# Mutational analysis of a nanobody against a Streptomyces zincin-like fold protein

The target was a glycoside hydrolase family 20 zincin-like fold domain-containing protein from Streptomyces.

Target sequence: MPAPTDWTPGPGHYRHTRATRLVADGPEERRVAGTLADDLRAAGHGTVPAVRGGARTGDIVIDVRPDRASLNTEGYELRSGARLSVTAATDTGTFCGTRTVLQLLGRP

Starting nanobody, numbered sequentially along the chain: QVQLVESGGGVVQPGRSLRLSCAASGSVSSILLMGWYRQAPGKQRELVASIIIVISLTNYADSVKGRFTISRDNSKNTMYLQMNSLKPEDTAVYYCYALDYNIIRVGGPPDDAYWGQGTQVTVSS

In silico complex, binder last:
Amino acid sequence: MPAPTDWTPGPGHYRHTRATRLVADGPEERRVAGTLADDLRAAGHGTVPAVRGGARTGDIVIDVRPDRASLNTEGYELRSGARLSVTAATDTGTFCGTRTVLQLLGRP
Amino acid sequence: QVQLVESGGGVVQPGRSLRLSCAASGSVSSILLMGWYRQAPGKQRELVASIIIVISLTNYADSVKGRFTISRDNSKNTMYLQMNSLKPEDTAVYYCYALDYNIIRVGGPPDDAYWGQGTQVTVSS
């Protein structure tokens, strides 16, 4: 696997690579993931497949958690590590989080 | 560790302005987001404004949008809150907060944040 040519400017240790996938299990998450995949392609990050199931190193995880009532309707949390998670109480919140991810990643 | 020190609070008449400052020291390079919460007597803390440091992306509570402006001086590791058109409802203790290293949270309480000690803002009516 070739070494990535750019480091993610994102929070923490997250590293975006050619192996990165979008992990989205529910229908709301999958809609947001689809839009993010299109935007990543338009920004020059290539095709980033959306998948279901367990996350791996380098993945972006989109997760709607209605029990996160402390986040308002557009609120979100980005948490970085081996993977980057976008968590919100609503699909609108996860969408807002993906806009921030695009700005943090920039163009390759 | 990060230490945060607020200043700039005071007593003002309605319609006037104040500027709050939050000076950060310690491991400041690890800070990803800074912001302001406020707490009025007998009420829960509420979000006022935040800024994602690396991209200068701001977020405001609806109650302050258009009146308050958050900004940052990179050279001084200092965040500011310019508060214009102050109202009696703005009376509260204002707390600076920061999220470090691997967390950005917008639109909700900052679990595991560093907090300042607070500065009182009183708008007399």
């Amino acid at each position: 696997m070739p070494a990535p040519t750019d480091w993610t400017p994102g929070p923490g240790h997250y590293r975006h690579t050619r192996a990165t996938r979008l992990v989205a299990d529910g229908p709301e998450e999958r809609r947001v993931a689809g839009t993010l995949a299109d935007d990543l392609r338009a920004a020059g990050h290539g095709t980033v497949p959306a998948v279901r199931g367990g996350a791996r190193t380098g993945d972006i995880v989109i997760d709607v958690r209605p029990d996160r009532a402390s986040l308002n309707t557009e609120g979100y949390e980005l948490r970085s590590g081996a993977r980057l998670s976008v968590t919100a109480a609503t699909d609108t919140g996860t969408f807002c989080g993906t806009r921030t991810v695009l700005q943090l990643l920039g163009r390759p | 560790q990060v230490q945060l020190v607020e200043s700039g609070g005071g007593v003002v008449q309605p319609g006037r302005s104040l500027r709050l400052s939050c000076a950060a020291s310690g491991s400041v390079s690890s800070i990803l987001l800074m912001g302001w919460y406020r707490q009025a007597p007998g009420k829960q803390r509420e979000l006022v404004a935040s800024i994602i440091i690396v991209i200068s992306l701001t977020n405001y509570a609806d109650s302050v949008k258009g009146r308050f402006t958050i900004s940052r001086d990179n050279s001084k590791n200092t965040m500011y809150l310019q508060m214009n058109s102050l109202k009696p409802e703005d009376t509260a203790v204002y707390y600076c907060y920061a999220l470090d290293y691997n967390i950005i949270r917008v639109g909700g309480p900052p679990d595991d944040a560093y907090w300042g000690q607070g500065t009182q803002v009183t708008v007399s009516s």

All structures and binding outcomes were computational predictions, and none was measured.

## Trial 1: N102L

Binder Asn102, in CDR3, lay against target Ser80 and hydrogen-bonded to its backbone. In short, N102L was predicted to weaken binding. The leucine contacted target Trp7 instead, and the binder also lost packing against target Glu77 and Ser70. The new hydrophobic contact apparently could not repay these losses.

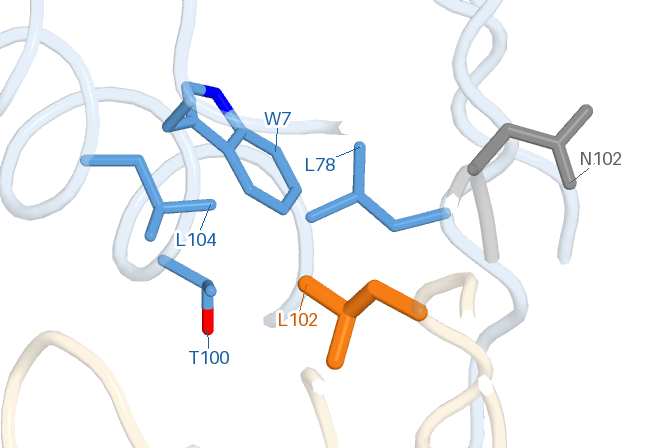
N102L near target Trp7, Leu78 and Leu104, with the old binder laid onto the new pose (old side chain gray, new orange, target blue). Dashes in these pictures mark polar contacts in a single prediction; the description keeps to bonds found in a majority of the models.

## Trial 2: V54R+L57I+N102S+R105E

In CDR2, Val54 grazed target Leu104 and Leu57 rested on target Thr100. In CDR3, Asn102 bonded to target Ser80, while Arg105 formed a salt bridge with target Glu77. With these mutations, the binder was expected to bind far worse. No reliable pose emerged. Reversing the charge opposite Glu77 was a plausible cause, although it was not isolated.

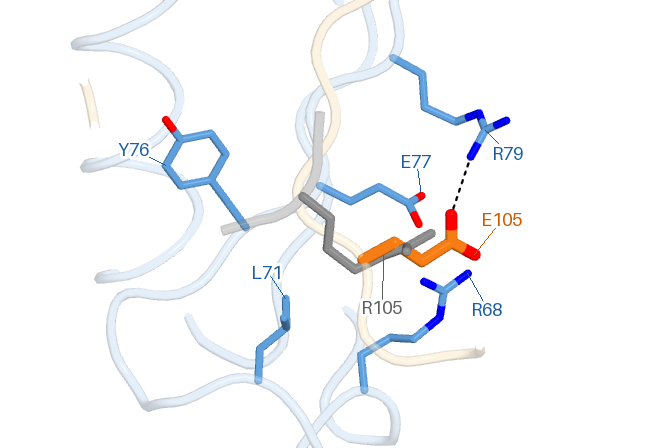
R105E with target Arg68, Glu77 and Arg79.

## Trial 3: I52F

Ile52, in CDR2, made marginal contact with target Tyr76 and Thr100. Predicted affinity following I52F decreased sharply relative to the running best. The complex could not be modelled with confidence, so the cause remained uncertain, but a rigid aromatic ring may have been too bulky here.

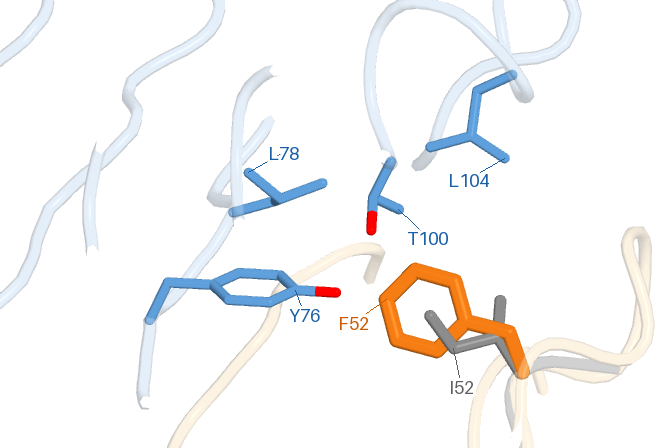
I52F laid onto the earlier design's pose, beside target Tyr76, Leu78 and Thr100.

## Trial 4: L33Q+G108W+D111E

Binder Leu33 (CDR1) and Asp111 (CDR3) had no stable contacts, while Gly108 (CDR3) only skimmed target Ser70 and Leu71. The prediction, in brief, was much better binding, and this design became the running best.

Trp108 spread across target Arg68, Gly75, Tyr76, Glu77, Thr87 and Ala88, whereas Gln33 remained unengaged and Glu111 just reached Arg68. The pose shifted, costing Leu57 its packing on target Thr100 and Gly107 its bond to target Asn72. The broad indole probably drove the gain by covering strand surface that glycine left exposed, although it was not introduced alone.

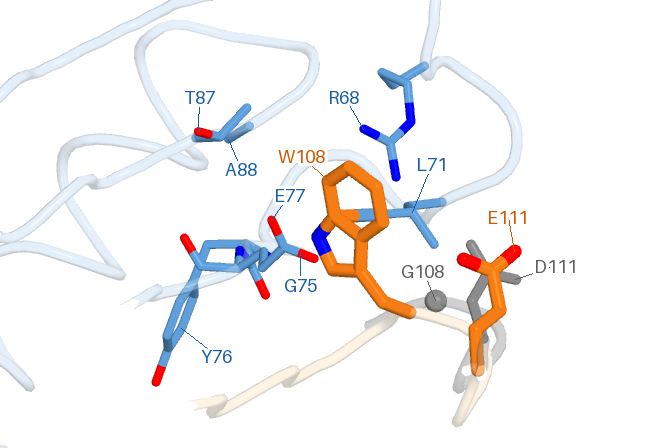
G108W+D111E with target Arg68, Tyr76, Glu77 and Thr87.

## Trial 5: S29F+L57F+I103K+G107T

Binder Ile103 lay against target Arg79, while binder Ser29, Leu57 and Gly107 made faint contacts around target Thr8, Thr100 and Leu71, respectively. So mutated, the binder was predicted to bind far worse. In a shifted pose, Thr107 hydrogen-bonded to target Leu71 and Asn72, but neither phenylalanine found a partner. Lys103 scarcely met Arg79, suggesting that like-charge repulsion contributed.

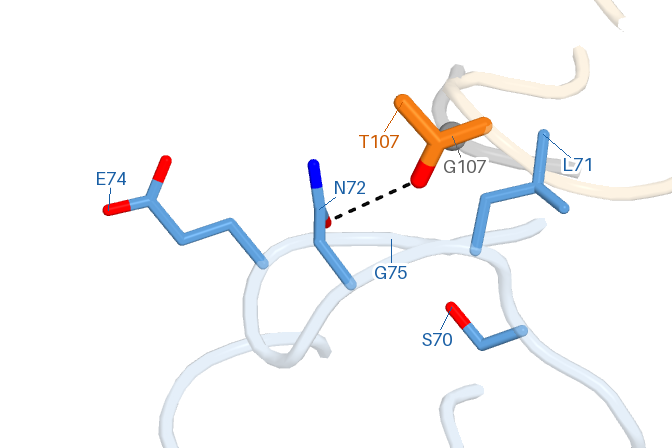
G107T with target Leu71 and Asn72.

## Trial 6: I55V+L57E+I104F

Binder Ile55 contacted Gln103 and Leu104 of the target helix, which binder Leu57 only brushed. Binder Ile104 paired its backbone with target Leu78 and nestled against that residue and Leu104. Computed affinity fell steeply from the running best, and no dependable pose was obtained. Phenylalanine may have crowded a site suited to isoleucine, though the glutamate could also have contributed.

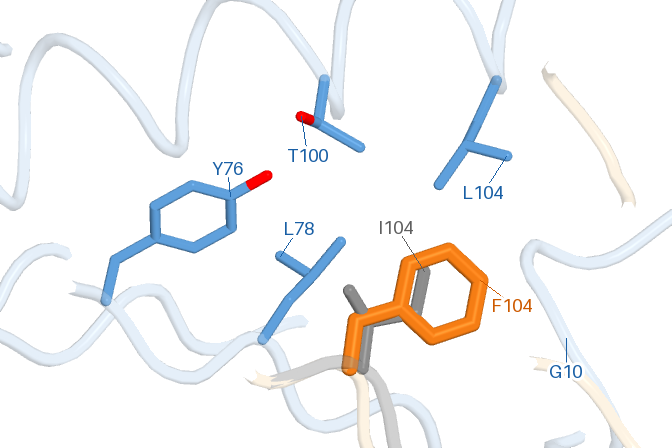
I104F with target Tyr76, Leu78 and Leu104.

## Trial 7: I55V

This mutation shortened Ile55, the CDR2 residue resting on target Gln103 and Leu104. In short, binding was predicted to be about the same, and the running best was retained. Valine preserved both contacts, so the extra methyl group seemed dispensable. This pointed to L57E, I104F or the combination as the problem in trial 6.

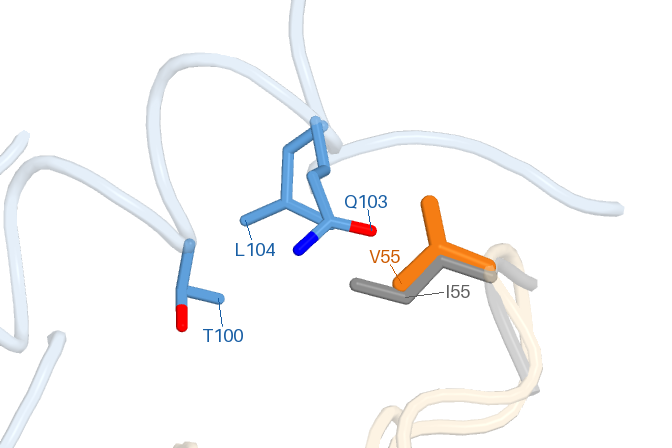
I55V with target Gln103 and Leu104.

## Trial 8: I31R

Ile31, in CDR1, had no persistent contact with the target. With I31R, the binder was expected to bind better, and the mutation was carried forward. Arg31 also lacked a partner, although binder Tyr101 now reached target His13 and Asn102 regained a hydrogen bond to the target Ser80 backbone. The effect was presumably indirect, since no contact of the arginine explained it.

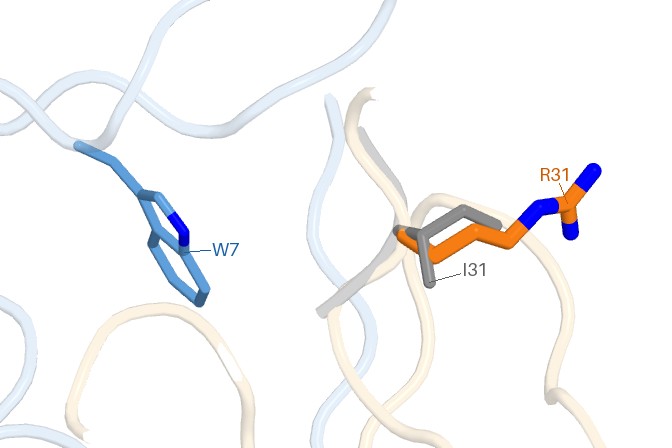
I31R with target Trp7.

## Trial 9: R31I+L32S+V54Q+G107N

In the binder, Arg31 was unengaged, Leu32 lay on target Trp7, Val54 grazed target Trp7, Thr8 and Leu104, and Gly107 shared a backbone hydrogen bond with target Leu71. Predicted affinity increased, giving a new running best with Ile31 restored.

Ser32 gave up the Trp7 contact, but Gln54 settled against Leu104. Asn107 kept the Leu71 bond, added a backbone-mediated bond to target Ser70 and contacted target Asn72, while framework Leu47 reached Leu71. Closer engagement of both helix and loop probably outweighed the losses, which included the contacts gained in trial 8, but no single mutation could be credited.

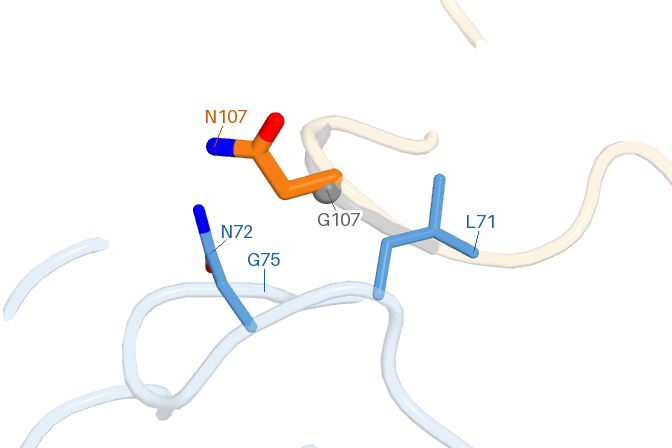
G107N with target Leu71, Asn72 and Gly75.

## Trial 10: N102L+I103V+N107D

Binder Asn102 bonded to target Ser80, Ile103 contacted target Arg79, and Asn107 held the target loop from Ser70 to Asn72. The prediction, briefly, was much weaker binding. CDR3 slipped along the target strand: Leu102 took over the backbone bond to target Leu78, and Ile104 moved to target Tyr76. As in trial 1, leucine abandoned Ser80, suggesting that asparagine helped to fix the alignment.

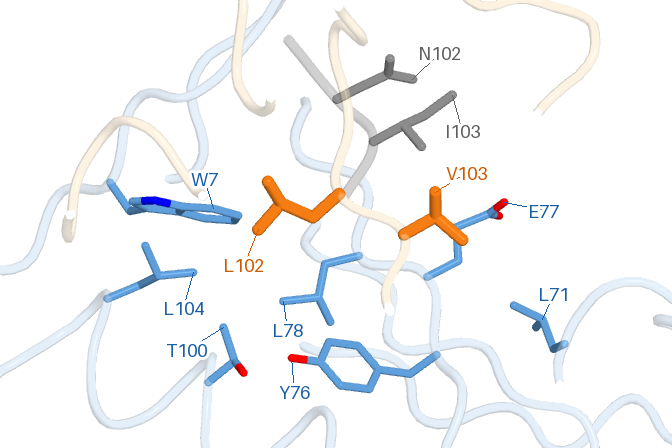
N102L+I103V near target Tyr76, Glu77 and Leu78, with the old binder laid onto the new pose.

## Trial 11: S32I+N107G+W108G

Binder Ser32 had no stable partner, Asn107 bonded to target Ser70 and Leu71, and Trp108 covered the target patch around Tyr76 and Thr87. Once mutated, the binder was predicted to bind far worse. Ile32 only brushed target Trp7, Gly107 bonded to the target Asn72 backbone, and Gly108 left the patch uncovered. Loss of the indole was the likeliest cause.

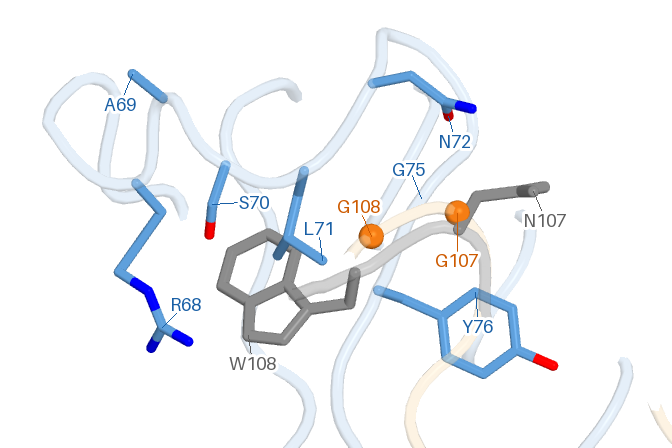
N107G+W108G with target Ser70, Leu71, Asn72 and Tyr76.

## Trial 12: L57G

Leu57, in CDR2, lightly touched target Tyr76, Thr100 and Gln103. Modelled affinity following L57G was roughly maintained, and the running best stood. Glycine made no lasting contact, implying that the leucine contributed little in this pose.

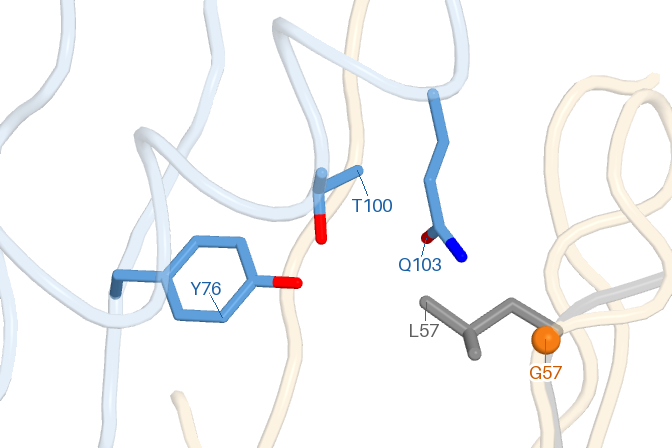
L57G with target Tyr76, Thr100 and Gln103.

## Trial 13: L99S+N107R+W108G

Within CDR3, Leu99 had no regular target contact, Asn107 engaged the target's Ser70 loop, and Trp108 lay over the adjoining strands. In sum, much poorer binding was predicted. Ser99 stayed unengaged, and Arg107 formed a salt bridge with target Glu74, but Gly108 offered little contact and binder Pro109 left target Ala69 and Leu71. An added ion pair apparently could not replace extensive aromatic packing.

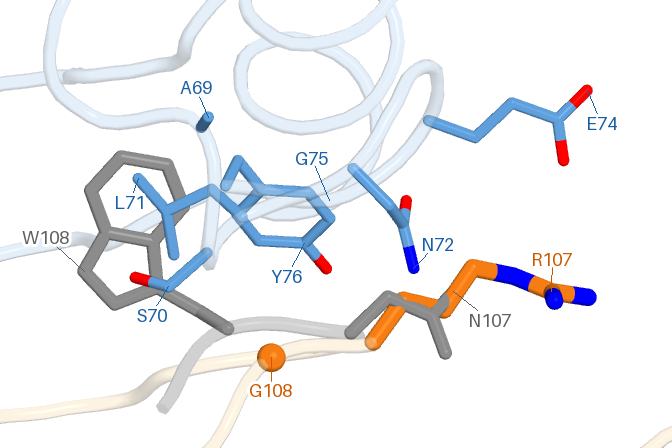
N107R+W108G with target Asn72, Glu74 and Tyr76.

## Trial 14: Y101K+R105Y+W108T

Binder Tyr101 rested on target Pro11, Arg105 paired with target Glu77, and Trp108 occupied its strand patch. With these mutations, the binder was expected to bind much less well. Lys101 lost Pro11, Tyr105 touched Glu77 without a salt bridge, and Thr108 traded broad packing for a hydrogen bond to the target Tyr76 backbone. Any of these losses could have mattered.

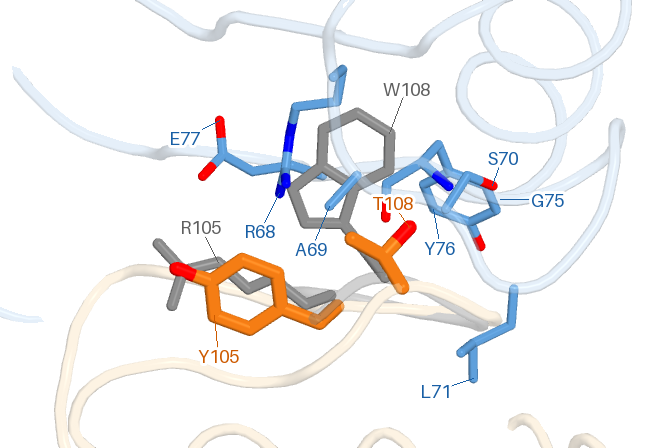
R105Y+W108T with target Arg68, Tyr76 and Glu77.

## Trial 15: Q54V+N107G+W108G

This trial restored starting residues in place of binder Gln54, Asn107 and Trp108, which contacted the target's Leu104, Ser70 loop and strand patch, respectively. Predicted affinity decreased relative to the running best. Val54 and Gly108 made only glancing contacts, and Gly107 bonded to target Asn72. New hydrogen bonds from binder Tyr101 and Arg105 to target Pro11 and Ser70 may have cushioned the loss of the indole.

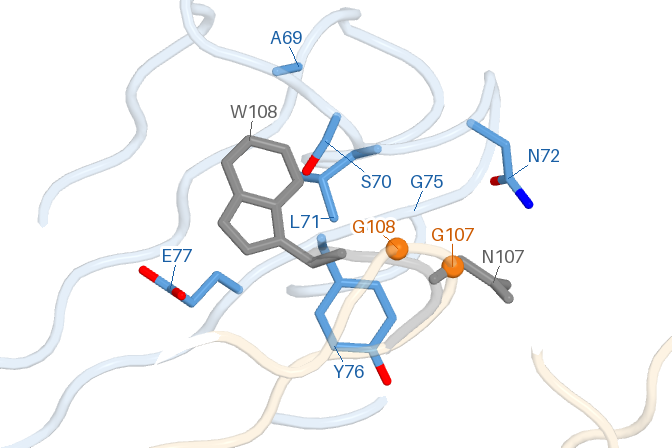
N107G+W108G with target Ser70, Asn72 and Glu77.

## Trial 16: S32P+I52F+Y101V+N102V

Binder Ser32 was unengaged, Ile52 skimmed target Tyr76 and Thr100, Tyr101 met target Pro11, and Asn102 bonded to target Ser80. The computed result, in short, was far worse binding. Pro32 and Phe52 had no stable partners. Val101 moved to target Arg79, while the backbones of Val102 and Ile104 paired with target Leu78 and Tyr76. This slippage resembled trial 10 and again implicated a hydrophobic residue at 102, although I52F had been damaging alone.

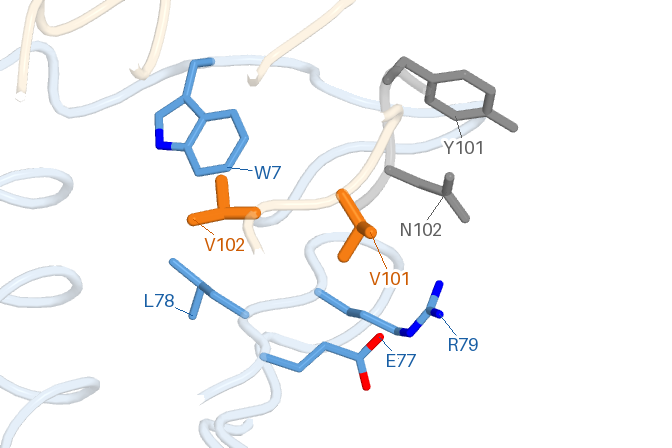
Y101V+N102V near target Leu78 and Arg79, with the old binder laid onto the new pose.

## Trial 17: S32T+I55L+L57Q+N107Q

Binder Ser32 lacked contacts, Ile55 sat on the target helix, Leu57 grazed it, and Asn107 held the target's Ser70 loop. Carrying these mutations, the binder was predicted to bind far worse. Thr32 just reached target Gly10, Leu55 and Gln57 kept their predecessors' contacts, and Gln107 lost only the Ser70 bond. These modest differences did not explain so large a decline.

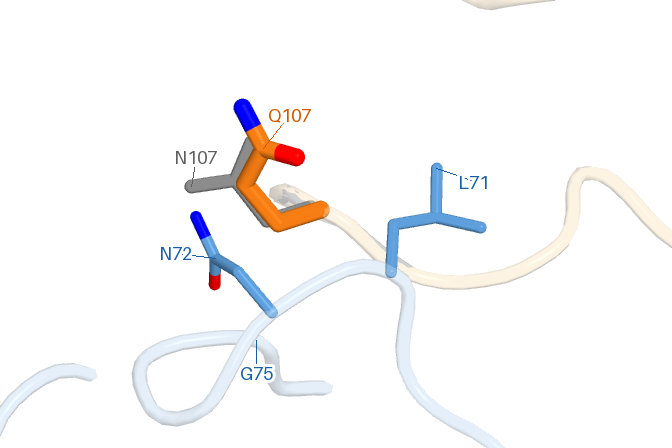
N107Q with target Leu71, Asn72 and Gly75.

## Trial 18: Q54T+N107G+W108G

Binder Gln54 lay against target Leu104, while Asn107 and Trp108 spanned the target's Ser70 loop and strand patch. Computed affinity dropped greatly against the running best. Thr54 and Gly108 hardly engaged the target, and Gly107 again bonded to target Asn72. A new salt bridge between binder Asp112 and target Arg79 apparently could not offset the missing indole. Only position 54 differed from trial 15, suggesting that threonine suited it less than valine.

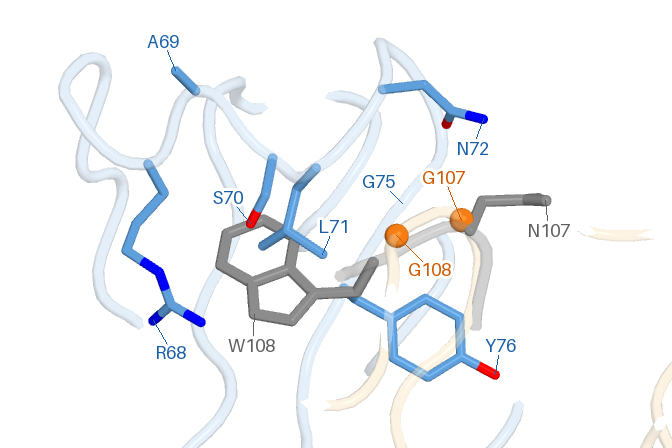
N107G+W108G with target Arg68, Leu71 and Asn72.

## Trial 19: S29V+I52Y+W108V

Binder Ser29 had no consistent contact, Ile52 brushed target Tyr76 and Thr100, and Trp108 covered the strand patch. In brief, the prediction was much weaker binding. Val29 grazed target Trp7, Tyr52 found no partner, and Val108 reached only target Leu71 and Gly75. Valine was probably too small to replace tryptophan, and an aromatic residue at 52 may again have added a penalty.

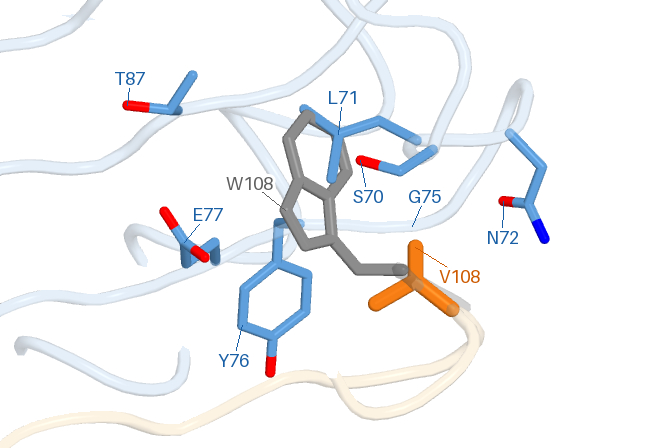
W108V with target Leu71, Gly75 and Thr87.

## The final design and the target's preferences

The best design overall came from trial 9. It carried L32S+L33Q+V54Q+G107N+G108W+D111E, had a confidently modelled interface, and was predicted to bind far better than the starting nanobody.

Final sequence: QVQLVESGGGVVQPGRSLRLSCAASGSVSSISQMGWYRQAPGKQRELVASIIIQISLTNYADSVKGRFTISRDNSKNTMYLQMNSLKPEDTAVYYCYALDYNIIRVNWPPEDAYWGQGTQVTVSS

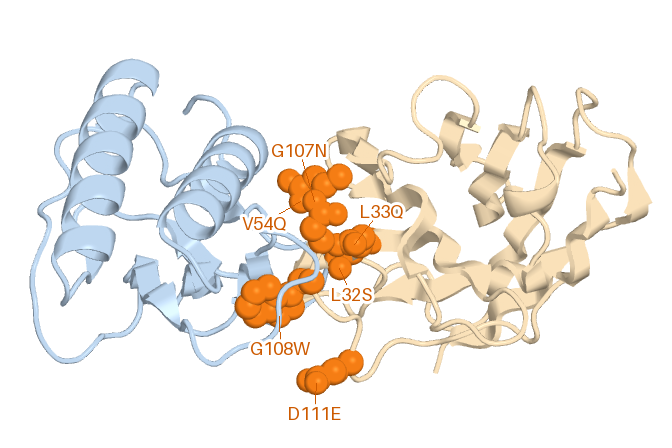
The final complex, with the target pale blue, the binder pale orange and side chains differing from the start as orange spheres.

The predictions favored a CDR3 aligned along the target strand, with the backbones of Asn102, Ile104 and Val106 bonded to target Ser80, Leu78 and Tyr76. The preferred side chains were polar asparagine at 102, branched aliphatic groups at 103, 104 and 106, and arginine at 105 opposite target Glu77. Asparagine at 107 suited the target's Ser70 loop, with binder Pro109 and Leu47 adding nonpolar contact there. A large aromatic at 108 appeared especially valuable, as every design that gave up Trp108 fared worse, though always alongside other mutations.

At the margins, the favored design placed Tyr101 on target Pro11, and Gln54 and Ile55 on the target helix. Valine was tolerated at 55 and glycine at 57. The predictions argued against aromatic residues at 52, hydrophobic residues at 102 and small residues at 108, even where new salt bridges formed. Lysine at 103, phenylalanine at 104 and loss of the positive charge at 105 were also disfavored, more tentatively because each was seen only in combination.